# Mutating a nanobody against an IPExxxVDY family protein

The target was an IPExxxVDY family protein from Bacteroidota. Its binding site combined an acidic loop with a hydrophobic patch bordered by charged helical residues.

Target sequence: MKKKNQKLYYQPEPDFHLIGIASHENDYRLSWALNKKLLVNFIRSENLEIKDLKKNSVSFFSVFSTDDEQEDIRLILISNRCDNGFLIEELKNIDYFLRIPGFFDDRVLKELQKKIKELNSVIAVMLIEPQKLASWQKLVF

Starting binder, a 113-residue nanobody: QVQLVESGGGLVQPGRSLRLSCAASGYTFNPNNMAWYRQAPGKQRELVASIFGRTITVYADSVKGRFTISRDNGKNTVYLQMNSLKPEDTAVYYCNVNHGSYWGQGTQVTVSS

Modelled complex:
Amino acid sequence: MKKKNQKLYYQPEPDFHLIGIASHENDYRLSWALNKKLLVNFIRSENLEIKDLKKNSVSFFSVFSTDDEQEDIRLILISNRCDNGFLIEELKNIDYFLRIPGFFDDRVLKELQKKIKELNSVIAVMLIEPQKLASWQKLVF
Amino acid sequence: QVQLVESGGGLVQPGRSLRLSCAASGYTFNPNNMAWYRQAPGKQRELVASIFGRTITVYADSVKGRFTISRDNGKNTVYLQMNSLKPEDTAVYYCNVNHGSYWGQGTQVTVSS
Repeated sequence: MKKKNQKLYYQPEPDFHLIGIASHENDYRLSWALNKKLLVNFIRSENLEIKDLKKNSVSFFSVFSTDDEQEDIRLILISNRCDNGFLIEELKNIDYFLRIPGFFDDRVLKELQKKIKELNSVIAVMLIEPQKLASWQKLVF
Repeated sequence: QVQLVESGGGLVQPGRSLRLSCAASGYTFNPNNMAWYRQAPGKQRELVASIFGRTITVYADSVKGRFTISRDNGKNTVYLQMNSLKPEDTAVYYCNVNHGSYWGQGTQVTVSS
């Protein structure tokens, strides 16, 4: 299993859309369900590693991404939970984030939200404005 | 540098069909979203149809049931099949992709008897 390091933050505008998913499912089962529902190919990627210098601790968050083969959309599924905390602490009711690059009509996001909500294992799906999150840069890696 | 080339527009009678194509080149990766917009004289550009990935589609209410968007993932090409054309469909149709707000030059569709 590979992991990813946090890069130095810049203050650009976010160039992605963000969906929050509340689900009791583990990351592998959720990724499998999303693959079938959206006809995509999430595979395990390197974990996101967050170092907390104040606590001298390291947190790992699972990451799945769609394969970058010729025709597939590039989606990134990121766990918001780890053993010792949350990636985005102001959104503790969100278990997973789906990061979606690009600019497109809001109706596409609503259709995507609807399809994800149809999964039995999904409790709730939130469309999140990343620019309103204090720490949205943690989701850029 | 992304280049988008639309084709397939023209003058047709009401009730007839046209198929628009848009070929995208110069990408470093496949776009998540490809879409068709249109702009009639004196009106704002509006979304006609959008396809995300292979299967997630969105249509304007005015074209639902008449138009179908599709894409050929191997060719980076998006299509718009336009059936049962009406005079109000007259517009310049533009191809758009989600990465960096790229637009094509547009193709004219005129529906007139």

Residues are numbered sequentially along each chain, without an antibody numbering scheme. At the start, the binder's CDR1 lay near target E71 and I73, while its CDR2 placed F52 against target I73, L75, I100, F104 and V108.

All structures and binding effects were computed, and none was measured. Each mutant was built from and compared with the best design so far, called the reference.

## N32R

Binder N32, in CDR1, touched target I73 and hydrogen-bonded to the backbone of target P101. Predicted affinity for N32R improved, making this mutant the reference. The arginine kept the I73 contact, formed a salt bridge with target E71 and made backbone-mediated hydrogen bonds with target D72 and I73. Binder F29 and N30 also engaged the acidic loop, suggesting that the longer side chain helped seat CDR1.

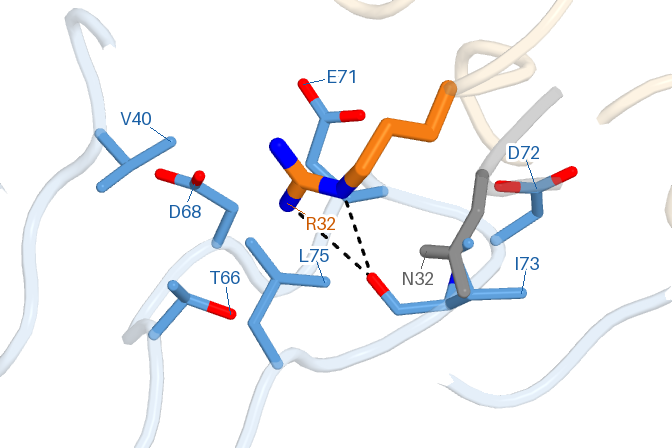
N32R near target E71, D72 and I73, with the old side chain gray, the new one orange and target residues blue. Dashes in these pictures mark polar contacts in a single prediction; a bond that most other predictions lack is treated as absent in the text.

## T28S

Binder T28, in CDR1, grazed target Q70. With T28S introduced, binding was predicted to improve, and the mutation was kept. The serine made no stable contact, but binder Y27 gained packing and a hydrogen bond with target D72. Removing a methyl group may have let CDR1 settle differently.

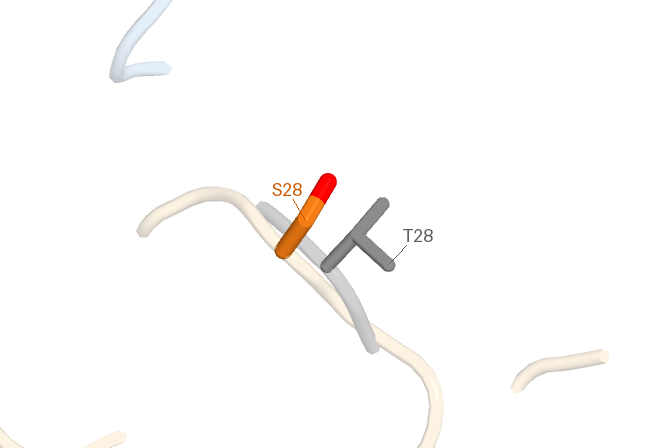
T28S, with no target residue close enough to draw.

## P31Y

Binder P31, in CDR1, only brushed target D72. P31Y greatly destabilized the modelled complex and was dropped. The mutant could not be placed reliably, so its contacts offered no explanation. Exchanging a rigid proline for a bulky ring may have disturbed the loop in this background.

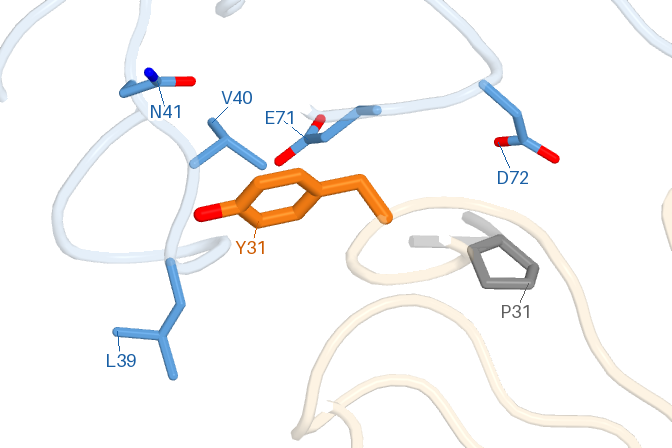
P31Y overlaid on the reference pose, near target V40, E71 and D72.

## T55E/I56Q/N98Y

In CDR2, binder T55 touched target L39, and binder I56 lay against target E111, L112 and K115. N98, in CDR3, grazed target D72, I73 and F103. Predicted affinity for this mutant was severely compromised, and the reference stood. No reliable pose emerged. Polar replacements beside target leucines were a plausible cause, though the three effects could not be separated.

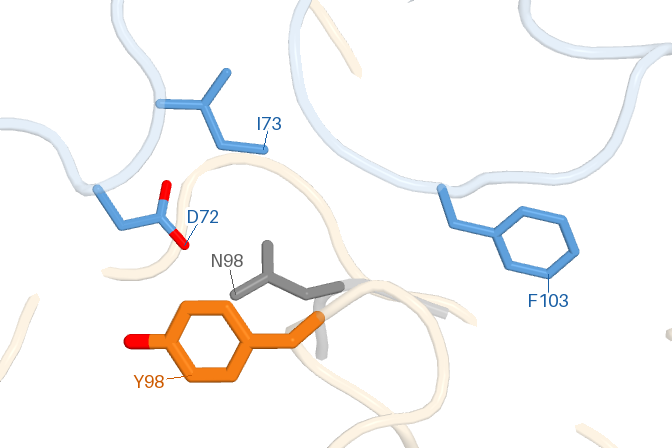
N98Y overlaid on the reference pose, near target D72, I73 and F103.

## N33L

Binder N33, in CDR1, lightly touched target F104 and V108. With N33L introduced, binding was predicted to weaken, so asparagine stayed. Leucine packed against F104, but binder Y27 lost target D72 and binder F29 lost target Q70. The local hydrophobic contact apparently came at the expense of the rest of CDR1.

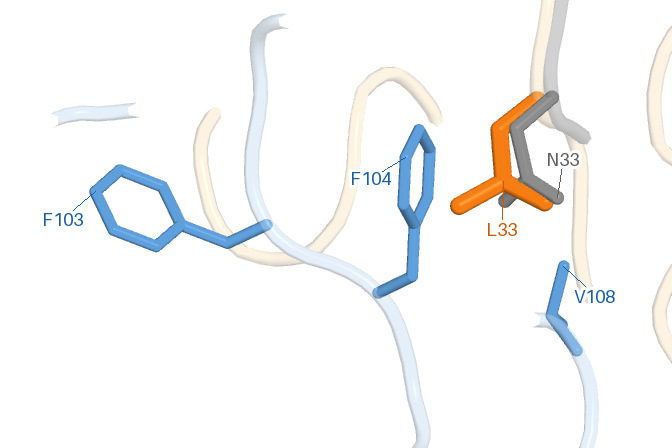
N33L near target F103, F104 and V108.

## N30S

Binder N30, in CDR1, formed backbone-to-backbone hydrogen bonds with target Q70 and D72. N30S strongly destabilized the predicted complex and was discarded. The binder's placement became uncertain. Serine has the same backbone groups, so those bonds alone did not explain the loss, and a change in loop shape was one possibility.

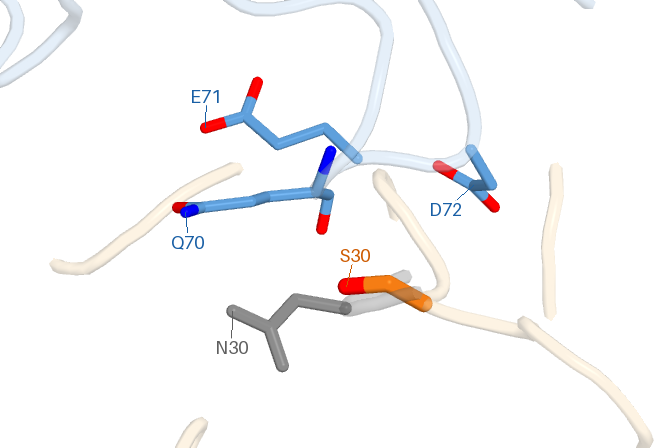
N30S overlaid on the reference pose, near target Q70, E71 and D72.

## F29K/N30L/R32T

In CDR1, binder F29 lay along target E69 through D72, beside the backbone bonds of binder N30. Binder R32 engaged target T66, E71, D72 and I73. Computed affinity for the triple mutant fell sharply, and it was set aside. It had no dependable pose, perhaps because three supports for the acidic loop were changed at once.

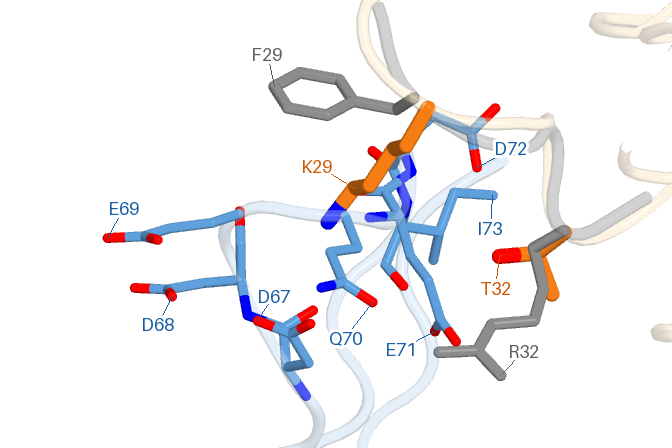
R32T and F29K overlaid on the reference pose, along target D67 through I73.

## R32I/T57H

Binder R32 held its salt bridge to target E71, while T57, in CDR2, grazed target E111. With R32I/T57H introduced, binding was predicted to weaken greatly, and neither was kept. Isoleucine retained only the packing against target I73, histidine found no stable partner, and binder Y27 and F29 lost acidic-loop contacts. The β-branched isoleucine may have fitted poorly, but histidine could also have been responsible.

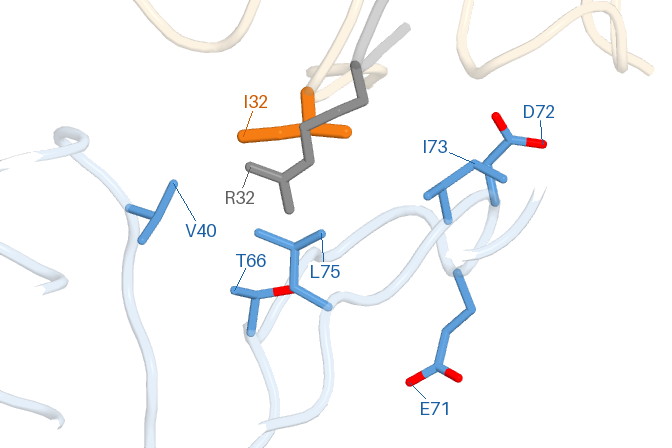
R32I near target T66, E71, D72 and I73.

## H99I

Binder H99, in CDR3, had no consistent target contact. H99I left the predicted stability of the complex about unchanged, and the reference stayed. Isoleucine packed against target D72 and I73, while binder Y27 lost its hold on D72. The gain and loss may have cancelled.

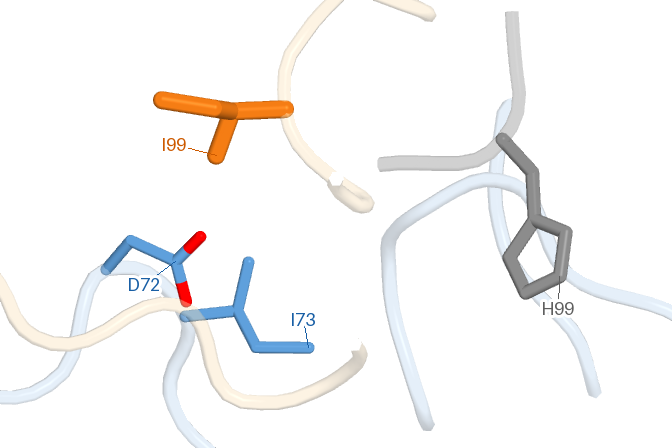
H99I near target D72 and I73, with the reference overlaid on the new pose.

## R32L

Binder R32 combined polar bonds with packing against target E71 and I73. Predicted affinity for R32L was essentially unaltered, and arginine was retained. Leucine touched target I73 and P101, and binder H99 reached target D72, while binder Y27 and F29 lost contacts. The salt bridge therefore seemed replaceable by suitable hydrophobic packing.

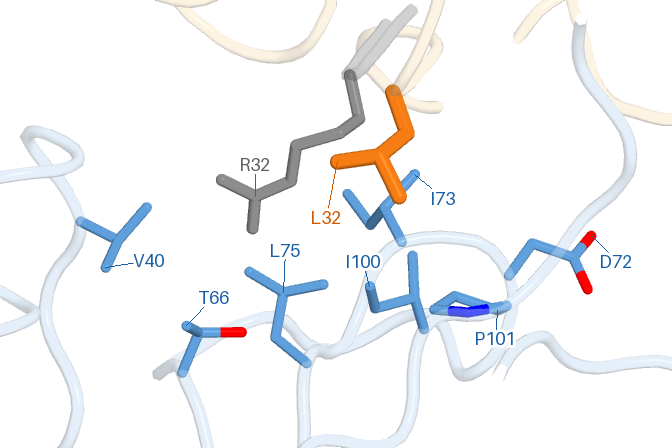
R32L near target I73, L75 and P101.

## P31N/I56V/H99G

Binder P31 brushed target D72, binder I56 rested on target E111, L112 and K115, and binder H99 lacked a steady partner. With all three mutations introduced, modelled binding became far weaker, and they were dropped. The pose shifted, bringing the new asparagine against target V40 and the glycine faintly against target F103 and F104. Valine no longer reached L112. Shorter reach and more flexible loops may both have contributed.

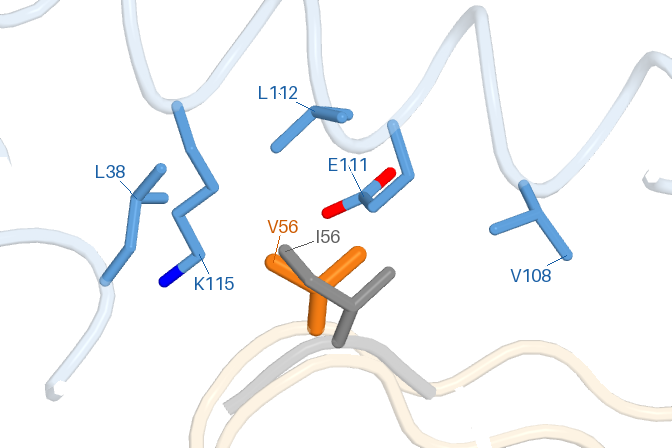
I56V near target E111, L112 and K115.

## P31Y/G53L

Binder P31 made only its marginal contact with target D72, and G53, in CDR2, had no stable contact. P31Y/G53L stabilized the predicted complex and became the reference. Tyrosine packed against target T66, E71, I73 and L75, and leucine against target V40. Binder N30 gained hydrogen bonds to target D68 and E71, although binder Y27 and F29 lost some contacts.

Since P31Y alone had fared badly, G53L evidently changed how the tyrosine was accommodated, perhaps by anchoring a pose with room for the ring. G53L was not tested alone.

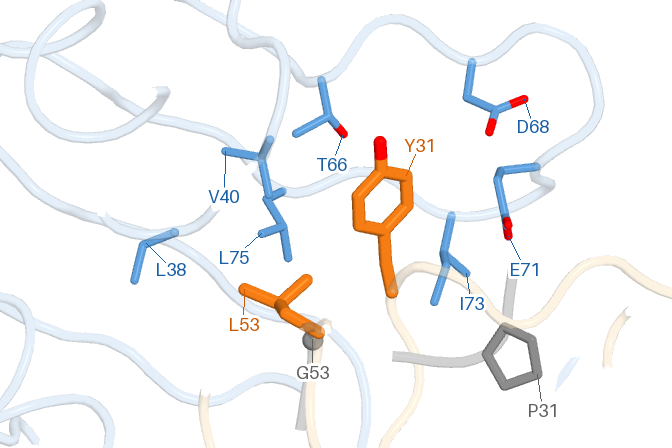
P31Y and G53L near target V40, T66, E71, I73 and L75, with the earlier binder overlaid on the new pose.

## S50N/F52E/S101M

In CDR2, binder S50 grazed target V108, and binder F52 sat against target L75, I100, F104 and L112. S101, in CDR3, had no steady contact. Expected affinity for this mutant was severely compromised, and it was discarded. No trustworthy pose was found. Putting a carboxylate into the hydrophobic patch was the likeliest cause, although F52E was not isolated.

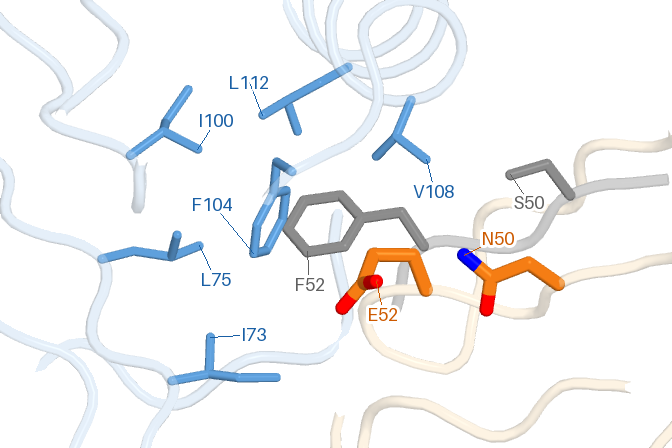
F52E and S50N near target L75, I100, F104, V108 and L112.

## N30K/R54L/T55V

Binder N30 hydrogen-bonded to target D68 and E71. In CDR2, binder R54 skimmed target L39, and binder T55 packed against it. With N30K/R54L/T55V introduced, binding was predicted to improve, and all three were carried forward.

Lysine lay against both acidic residues and formed a salt bridge with D68. Leucine packed against L39, and valine against target L38 and L39. Binder Y31 also gained a hydrogen bond to target D68, and binder N33 one to the backbone of target D105. Matching positive charge to the acidic loop and nonpolar groups to the leucines probably helped, though no single mutation could be credited.

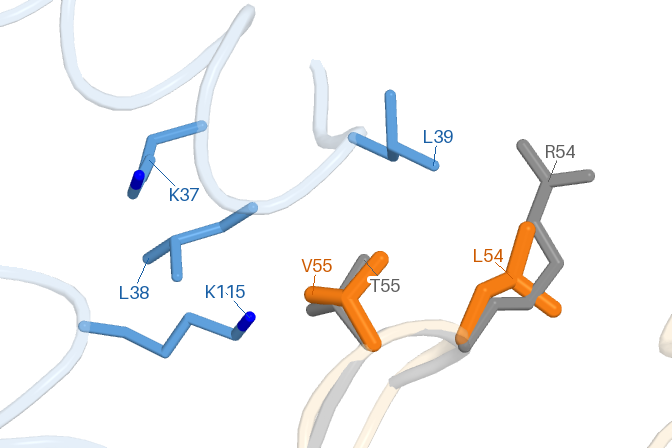
T55V and R54L near target K37, L38, L39 and K115.

## S28D/Y31I/L54I

Binder S28 now hydrogen-bonded to target E71, binder Y31 touched target T66, D68, E71, I73 and L75, and binder L54 touched target L39. S28D/Y31I/L54I destabilized the modelled complex and was not kept. Binder D28 only grazed target Q70 and I73, binder I31 packed against target I73, R74 and P101, and binder I54 kept L39. Losing the tyrosine's ring and hydroxyl, or adding negative charge near the acidic loop, could have explained the decline.

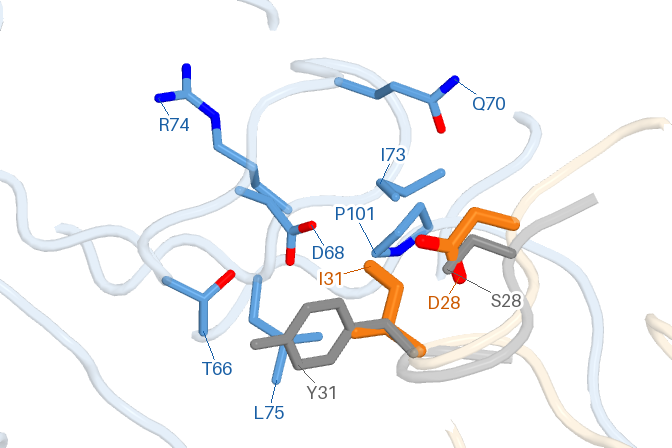
Y31I and S28D near target D68, Q70, I73, R74 and P101.

## S50D/F52L/T57I

Binder F52 covered target L75, I100, F104 and L112, while binder S50 and T57 grazed target V108 and E111, respectively. Predicted affinity for S50D/F52L/T57I was compromised, and the reference stood. Aspartate packed against V108, isoleucine still only grazed E111, and leucine reached just F104 and V108. Binder K30 switched its salt bridge from target D68 to D67. Leucine may have filled the patch less fully, and a charge beside V108 may have added a cost.

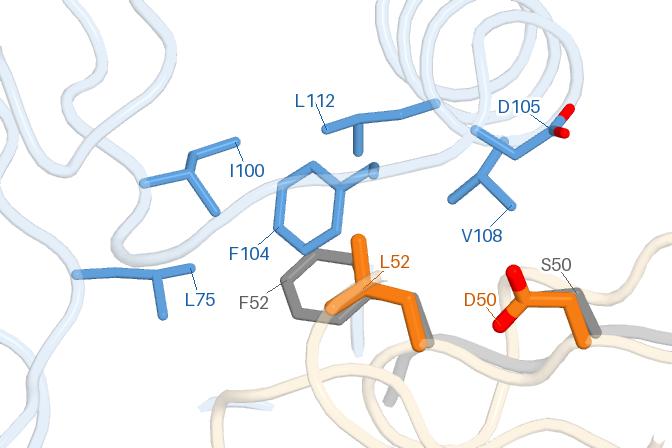
F52L and S50D near target L75, I100, F104, V108 and L112.

## The final design

The best design carried T28S/N30K/P31Y/N32R/G53L/R54L/T55V. It was predicted to bind far better than the starting nanobody, and its interface was modelled with confidence.

Final sequence: QVQLVESGGGLVQPGRSLRLSCAASGYSFKYRNMAWYRQAPGKQRELVASIFLLVITVYADSVKGRFTISRDNGKNTVYLQMNSLKPEDTAVYYCNVNHGSYWGQGTQVTVSS

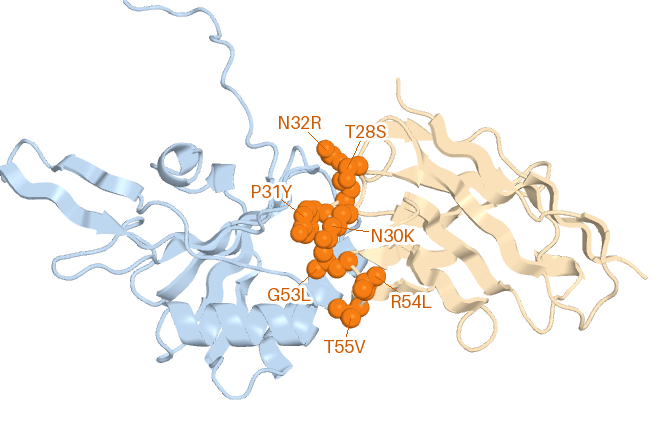
The final complex, with the target pale blue, the binder pale orange and side chains that differ from the start as orange spheres.

## What the target wants from a binder

At the hydrophobic patch, the predictions favored a large aromatic side chain at binder position 52, against target L75, I100, F104 and L112. They favored aliphatic residues at binder positions 53 to 56, covering target L38, L39, V40 and the helix around L112. Binder L47 and V58, never varied, added packing near target R107.

At the acidic loop, they favored a CDR1 that combined packing with positive charge and hydrogen-bond donors: serine at 28, lysine at 30, tyrosine at 31 when paired with binder L53, and arginine at 32, where leucine did about as well when tested. Asparagine was preferred to leucine at binder position 33.

The predictions argued against serine at binder position 30 and against P31Y alone. Less certainly, because these mutations came in groups, they disfavored charged or smaller residues at 52, glutamate at 55, polar or shorter residues at 56, β-branched residues at 31 or 32, and added negative charge facing the acidic loop.